# Nanobody substitutions against a Thermofilum nucleotidyltransferase domain-containing protein

The target was a nucleotidyltransferase domain-containing protein from Thermofilum sp.

Target sequence: MEILVEAVKTVFGEGAEVYVFGSAVEGKLTVDSDVDIAIILEEPPRASREKSRLLSRLWKVMEEKGVPWWYPFEIHLLTKEELSLLEGAKLVRVL

Starting nanobody (VHH), numbered sequentially: QVQLQESGGGLVQAGGSLRLSCAASGRTFSIDATGWFRQAPGKEREFVAAVNLDTDRIYNADSVKGRFTISRDNAKNTVSLQMNSLKPEDTAVYYCAARNYYSQGSDHSLYWGQGTQVTVSS

Structure prediction before any mutation:
């Protein structure tokens, strides 16, 4: 988790917020479970190509720090409004 | 959405060679990284070799270093694993995997193939 947080600061800046949600924080992890990560941005890119570029840079930074690209993170770029739609889910802030 | 299909598995004598191929279909232009994993009976799936398609960085597990070579053919959307100097302990089901760093909605960002059996006899 510390490597992910450092990578987010590198790619998105110190103002980004990061939450963990889903089965990882509800104690429901299985061998096939993903770790859901929400990165909160005020104005995330709308174009899929620009989102892909940011996520590629994030994964590159994580790989350089020892987290391989096949680690089961599912990473979501969200606004605060979109995060509020997860109101029924347990969220754990990590940045 | 991406579908992956492995081919090239089979039975081979120790010291022999095999070449595995992984064909990708669907939204293949969005694949950012691909690699090979294997799982022997009663063991956890383990990493074998991978390539980051953006940087061309290649990764190899220590157990196969110098014997296995990953390569890609962008024109055919395939990635291959050349396996040389095969040993009985290389016996496993070999899986192709691909990562799409961008995930939208309920789509997964990590995809697995169905697997191809490799058996190395002594």
């Amino acid at each position: 988790m510390e490597i992910l947080v450092e990578a987010v600061k590198t790619v998105f800046g110190e103002g980004a917020e990061v939450y963990v949600f889903g089965s990882a924080v509800e104690g429901k992890l299985t061998v096939d479970s993903d770790v859901d990560i929400a990165i909160i941005l005020e104005e995330p890119p709308r174009a899929s190509r620009e989102k892909s570029r940011l996520l590629s840079r994030l994964w590159k930074v994580m790989e350089e720090k020892g987290v391989p690209w096949w680690y089961p993170f599912e990473i979501h770029l969200l606004t605060k409004e979109e995060l509020s739609l997860l109101e029924g889910a347990k969220l754990v802030r990590v940045l | 959405q991406v579908q992956l299909q492995e081919s090239g598995g089979g039975l081979v004598q120790a010291g022999g060679s095999l070449r595995l191929s992984c064909a990708a279909s669907g939204r293949t232009f969005s694949i950012d990284a691909t690699g090979w994993f294997r799982q022997a009976p009663g063991k956890e799936r383990e990493f074998v070799a991978a390539v980051n398609l953006d940087t061309d960085r290649i990764y190899n597990a220590d157990s196969v270093k110098g014997r296995f070579t990953i390569s890609r053919d962008n024109a055919k959307n395939t990635v291959s694993l050349q396996m040389n100097s095969l040993k009985p302990e290389d016996t496993a089901v070999y899986y192709c995997a691909a990562r799409n760093y961008y995930s939208q909605g309920s789509d997964h960002s990590l995809y697995w193939g169905q697997g191809t059996q490799v058996t190395v006899s002594s």

All structures and effects on binding were computational predictions, not measurements.

## Trial 1: A33G/Y101F

A33G/Y101F strengthened the modelled interaction relative to the starting design and became the reference against which the next variants were compared. In CDR1, Gly33 kept little of the alanine's contact with target Trp69. In CDR3, Phe101 still lay against target Ser56, Trp59 and Trp69, but lost the tyrosine's contact with Leu55 and hydrogen bond to Glu63. Binder Gln104 and Tyr59 picked up packing with those two residues, respectively, which may have compensated.

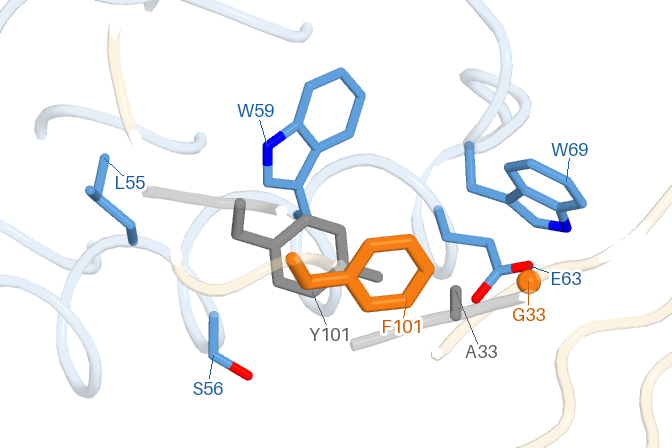
Y101F and A33G with target Leu55, Ser56, Trp59, Glu63 and Trp69 (old side chains gray, new ones orange, target residues blue). Only one of the repeated predictions is pictured each time, with dashes for its possible hydrogen bonds; only those that persist from model to model count as bonds in the text.

## Trial 2: R57D/S103D

With R57D/S103D the modelled interaction was weaker, and the reference was kept. Arg57 in CDR2 had hydrogen-bonded to the backbone of target Glu63, while Ser103 in CDR3 had grazed target Leu55. The variant could not be placed reliably, so repulsion between Asp57 and target Glu63 or Glu64 was only a possible explanation.

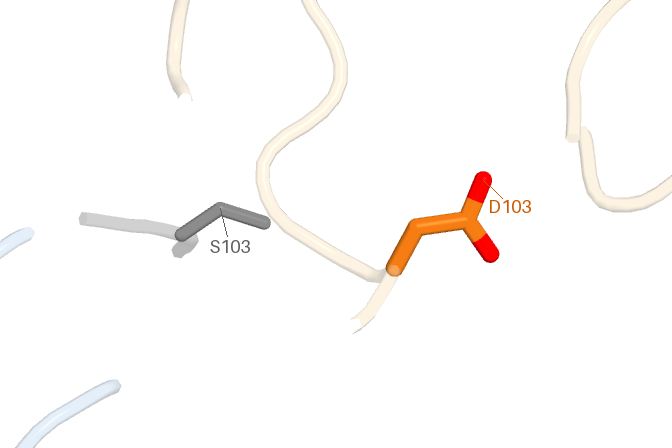
S103D with the variant laid onto the reference pose, and no target residue close enough to draw.

## Trial 3: D107T

D107T left the modelled interaction essentially unchanged and was not adopted. Asp107 in CDR3 had no consistent target contact, and threonine only brushed target Glu74.

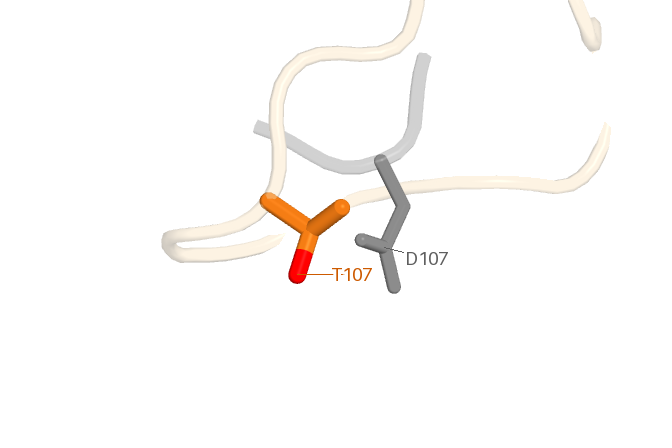
D107T, with no target residue close enough to draw.

## Trial 4: D32Y/D107T/S109K

The modelled interaction grew stronger with D32Y/D107T/S109K, which became the reference. Where Asp32 in CDR1 had made no lasting contact, tyrosine lay against target Ser56, Trp59, Lys60 and Trp69 and hydrogen-bonded to Glu63 and the Lys60 backbone. A ring bearing a hydroxyl plausibly suited this mixed aromatic and polar patch. In CDR3, Lys109 rested against the oppositely charged target Glu74, which serine had only grazed, while Thr107 stayed unengaged.

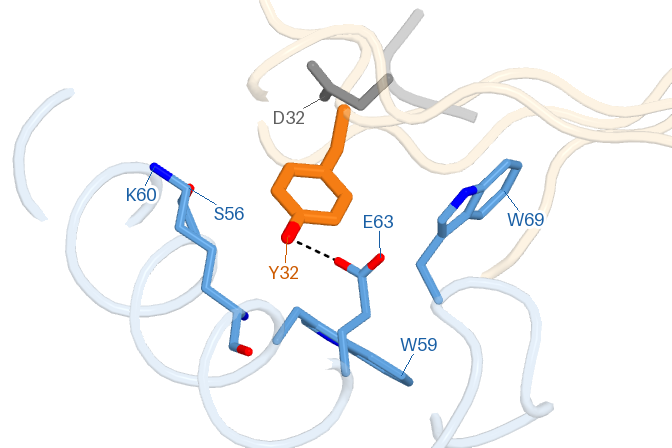
D32Y with target Ser56, Trp59, Lys60, Glu63 and Trp69.

## Trial 5: Y32V/S103T

Y32V/S103T weakened the modelled interaction and was discarded. Binder Val32, probably too short to reach the target helix, kept none of the tyrosine's contacts, and the salt bridge from binder Asp54 to target Lys60 disappeared. Thr103 in CDR3 skimmed target Ser48 and Ser52, adding little over serine.

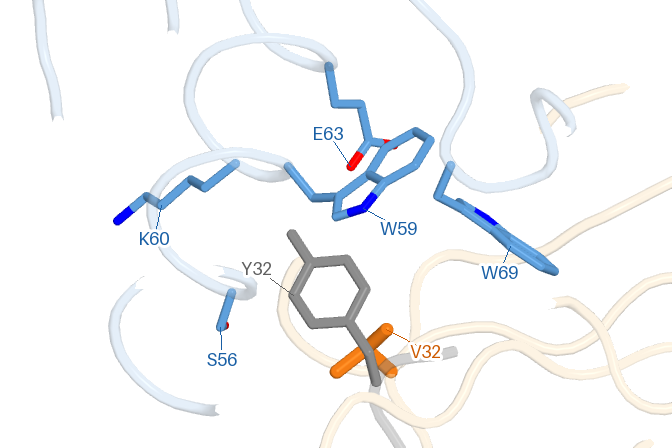
Y32V with target Ser56, Trp59, Lys60, Glu63 and Trp69.

## Trial 6: T55A/L110F

A much weaker modelled interaction followed T55A/L110F, and the reference stood. Thr55 in CDR2 had lacked a stable contact, whereas Leu110 in CDR3 had nestled against target Trp69 and Trp70. Phenylalanine may have crowded these rings, but the variant's position was too uncertain to tell.

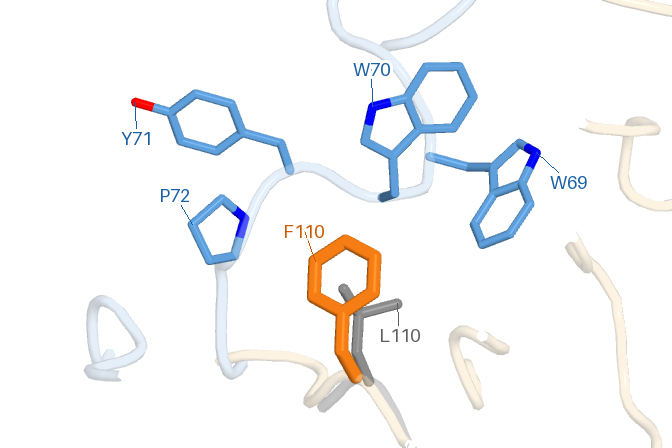
L110F with the variant laid onto the reference pose, showing target Trp69, Trp70, Tyr71 and Pro72.

## Trial 7: R57K/R99F

R57K/R99F greatly weakened the modelled interaction and was dropped. Phe99 in CDR3 preserved the arginine's packing with target Trp59 and Trp69, but had no side-chain donors to replace its hydrogen bonds to the Trp69, Tyr71 and Phe73 backbone. Binder Tyr32 also lost part of its hold on the helix. Lys57 in CDR2 grazed target Glu63 just as arginine had, making position 99 the likelier cause.

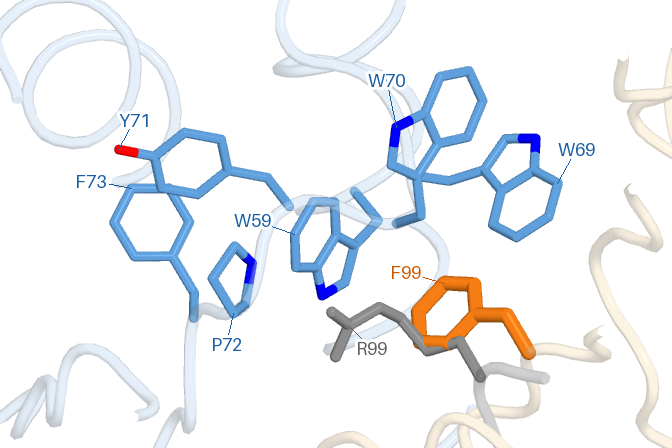
R99F with target Trp59, Trp69, Trp70, Tyr71, Pro72 and Phe73.

## Trial 8: T34M/T55L

T34M/T55L gave a stronger modelled interaction and became the reference. Local contacts did not explain this: position 34 in CDR1 still only brushed target Trp69, and position 55 in CDR2 remained unengaged. The effect may have been indirect, since binder Phe29 gained contact with target Ser48 and Arg49, and the binder Val51 backbone hydrogen-bonded to target Trp69.

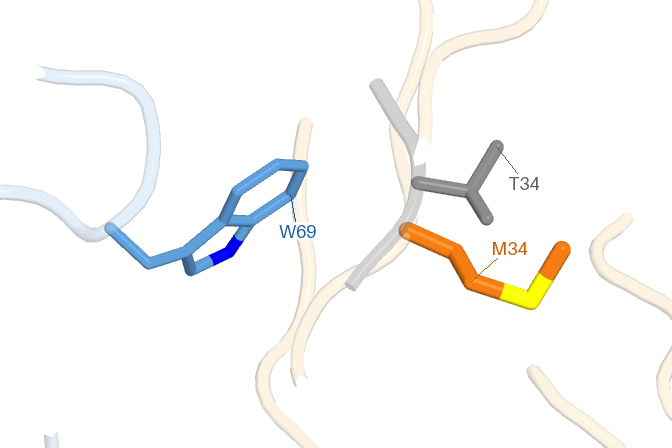
T34M with target Trp69.

## Trial 9: Y32R

Y32R alone made the modelled interaction far weaker and was not retained. Binder Tyr32 had covered target Ser56, Trp59, Glu63 and Trp69 and hydrogen-bonded to Glu63, whereas arginine merely grazed Lys60. The nanobody shifted, and its Phe29 left target Ser48 and Arg49. Together with the valine variant, this suggested that the site favored the tyrosine ring over both a small aliphatic group and a long cation.

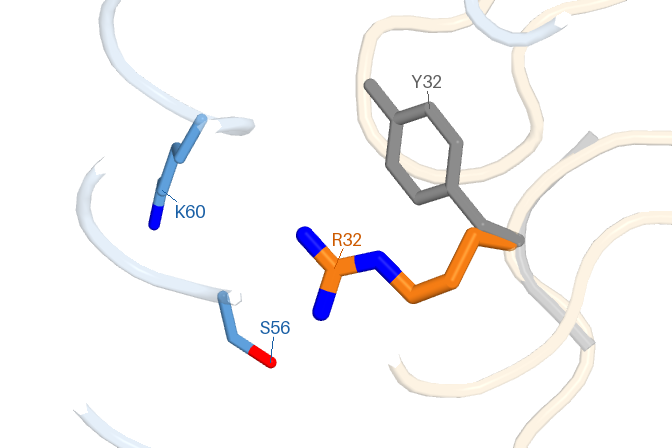
Y32R with the old binder laid onto the new pose, showing target Ser56 and Lys60.

## Trial 10: F29Y/V51R

The modelled interaction weakened with F29Y/V51R, leaving the reference in place. Tyr29 in CDR1 kept only marginal contact with target Ser48, where phenylalanine had lain against Ser48 and Arg49. Arg51 in CDR2 lost the valine's backbone hydrogen bond to target Trp69. Salt bridges from binder Asp54 and Asp56 to target Lys60 also vanished, perhaps because the larger side chain disturbed CDR2.

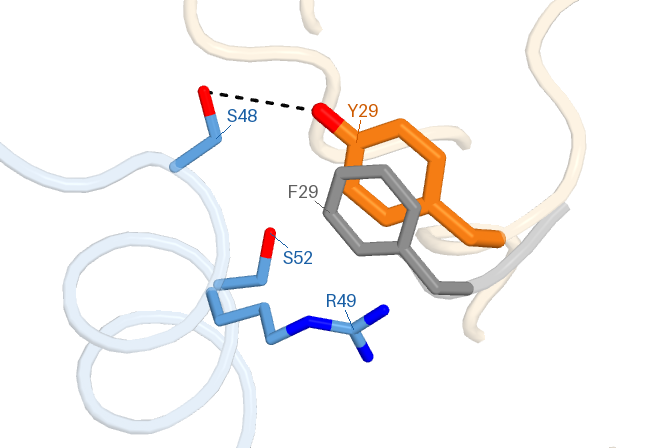
F29Y with target Ser48, Arg49 and Ser52.

## Trial 11: S103Y/H108S

S103Y/H108S, both in CDR3, strengthened the modelled interaction and were carried forward. His108 had only skimmed target Asp34 and Glu74, but serine contacted Leu55, hydrogen-bonded to Trp59 and paired backbone to backbone with Ile75. Binder Ser106 likewise paired with target Leu77 and bonded to Lys51, while binder Thr107 bonded to target His76. The smaller residue at 108 may have let CDR3 settle along the target strand. Previously unengaged, binder position 103 gained a backbone hydrogen bond to target Ser48.

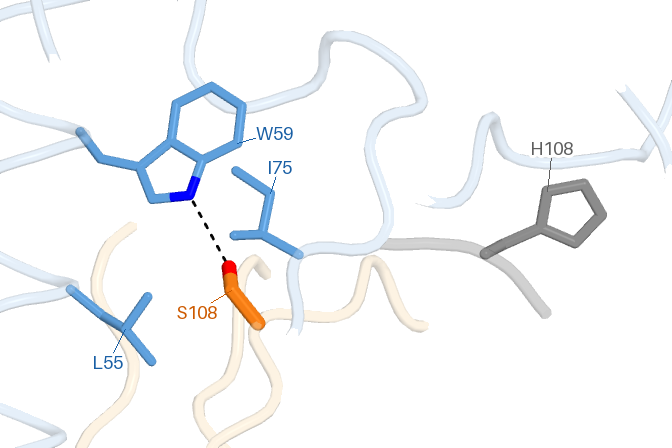
H108S with the old binder laid onto the new pose, showing target Leu55, Trp59 and Ile75.

## Trial 12: R57H/S108I

R57H/S108I sharply weakened the modelled interaction, so the reference remained. Binder Ile108 contacted target Leu55 and Ile75 but lost both of the serine's hydrogen bonds, and those of binder Ser106 and Thr107 went too. As with histidine, extra bulk appeared to obstruct strand pairing. His57 in CDR2 kept the arginine's contact with target Glu63 but not Glu64, which may have contributed.

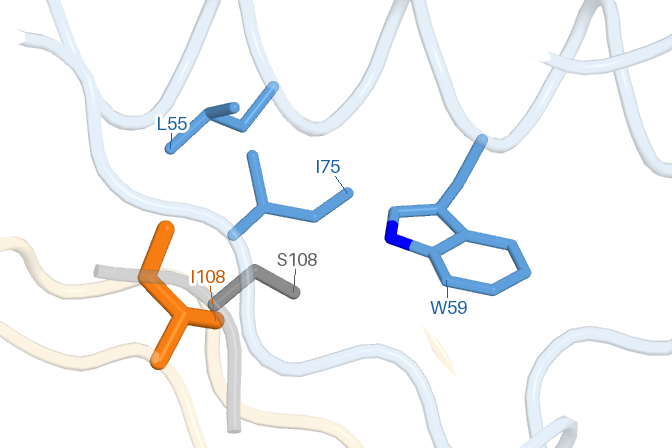
S108I with target Leu55, Trp59 and Ile75.

## Trial 13: F29L/R99K/L110F

With F29L/R99K/L110F the modelled interaction was far weaker, and none of the three was kept. No dependable placement emerged. The replaced binder residues had all engaged the target: Phe29 at Ser48 and Arg49, Leu110 at Trp69 and Trp70, and Arg99 at Trp59 and the Trp69–Phe73 segment. Lysine preserved the charge but probably could not reproduce arginine's spread of hydrogen bonds, and Phe110 may again have been too bulky.

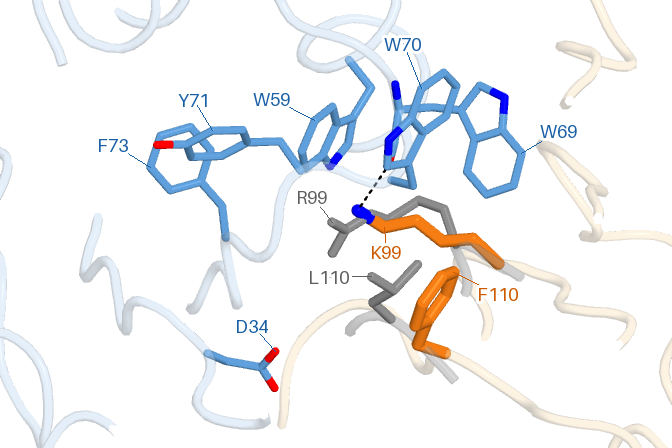
R99K and L110F with target Asp34, Trp59, Trp69, Trp70, Tyr71 and Phe73.

## Trial 14: G105T

G105T made the modelled interaction stronger and entered the reference. Gly105 in CDR3 had grazed target Leu77, and threonine made no persistent contact, so direct contacts offered no explanation. Restricting the backbone may have reshaped the loop: binder Phe101 traded target Ser56 and Trp59 for Ser48 and Lys51, and binder Tyr103 came to rest against Ser48.

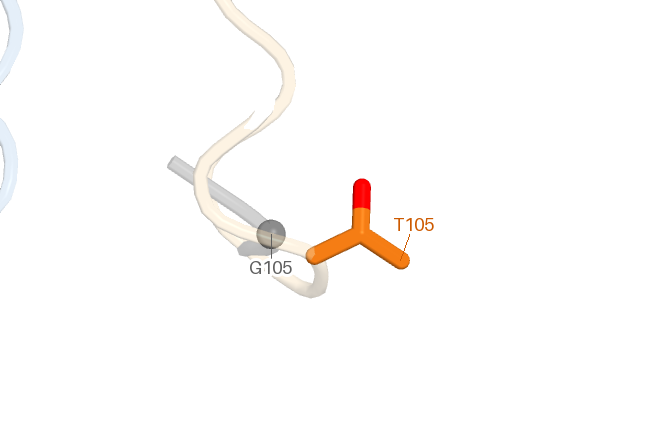
G105T, with no target residue close enough to draw.

## Trial 15: Y102D/L110V

A stronger modelled interaction resulted from Y102D/L110V, both in CDR3, and this variant became the reference. Position 102 had no consistent contact before or after. Val110 kept the leucine's contact with target Trp70 but released Trp69, consistent with this site tolerating a compact aliphatic group. Binder Ser30 and Tyr32 gained hydrogen bonds to target Ser52 and the Lys60 backbone, respectively, although neither substitution could be credited individually.

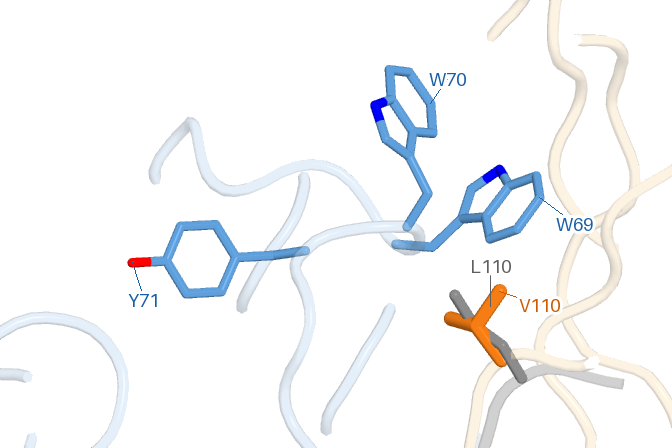
L110V with target Trp69, Trp70 and Tyr71.

## Trial 16: A50L/S106L

A50L/S106L weakened the modelled interaction and was set aside. Leu106 in CDR3 preserved backbone pairing with target Leu77 but, lacking a hydroxyl, replaced the hydrogen bond to Lys51 with simple packing. Leu50 in CDR2 contacted target Trp69 and Trp70 as alanine had, but its bulk may have cost framework Phe47 its contact with Trp70.

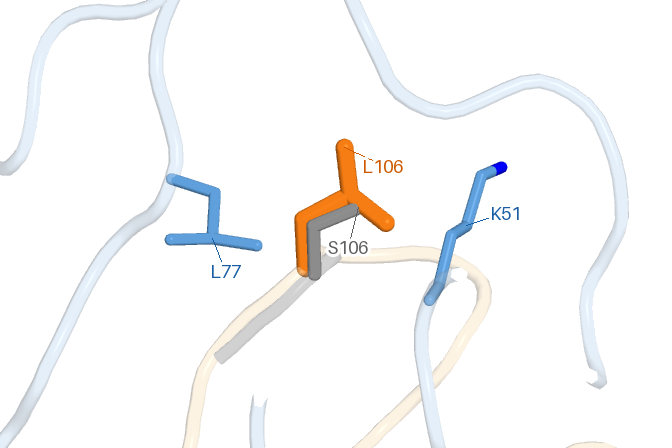
S106L with target Lys51 and Leu77.

## Final design

The best design was that of trial 15, with a confidently predicted interface and a far stronger modelled interaction than the starting nanobody. It carried D32Y/A33G/T34M/T55L/Y101F/Y102D/S103Y/G105T/D107T/H108S/S109K/L110V.

Final sequence: QVQLQESGGGLVQAGGSLRLSCAASGRTFSIYGMGWFRQAPGKEREFVAAVNLDLDRIYNADSVKGRFTISRDNAKNTVSLQMNSLKPEDTAVYYCAARNFDYQTSTSKVYWGQGTQVTVSS

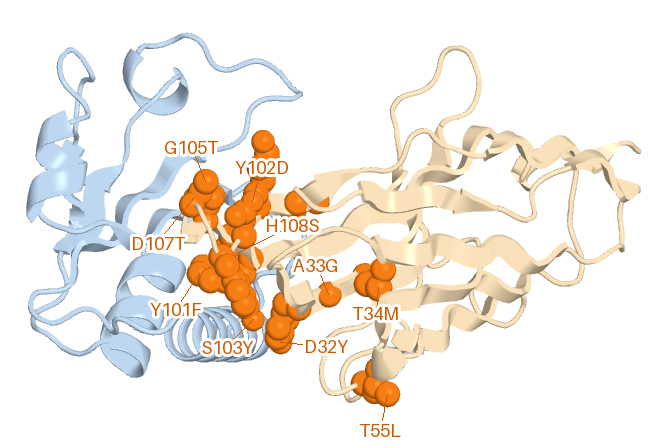
The final complex, with the target pale blue, the binder pale orange and side chains differing from the start as orange spheres.

## What the predictions favored

Around target Trp59 and Trp69, the predictions favored binder Tyr32 and Arg99, each combining packing with hydrogen bonds. Target Trp70 was surrounded by binder Phe37, Phe47, Tyr59 and compact side chains at 50 and 110. On the target helix, Lys60 paired with binder Asp54 and Asp56, Glu63 and Glu64 lay against binder Arg57, and the Ser48–Leu55 stretch accommodated aromatic rings at binder 101 and 103.

Along the target's Glu74–Leu77 strand, the predictions favored small hydroxyl-bearing residues at binder 106–108, with backbone pairing at 106 and 108, and Lys109 forming a salt bridge to Glu74. Thr105 was favored over glycine despite making no lasting contact.

The clearest change to avoid was Y32R, which was tested alone. Variants that replaced binder Arg99, Arg57 or Phe29, put valine at 32, or added bulk at 50, 51, 106, 108 or 110 were also predicted to bind more weakly, although each carried more than one substitution.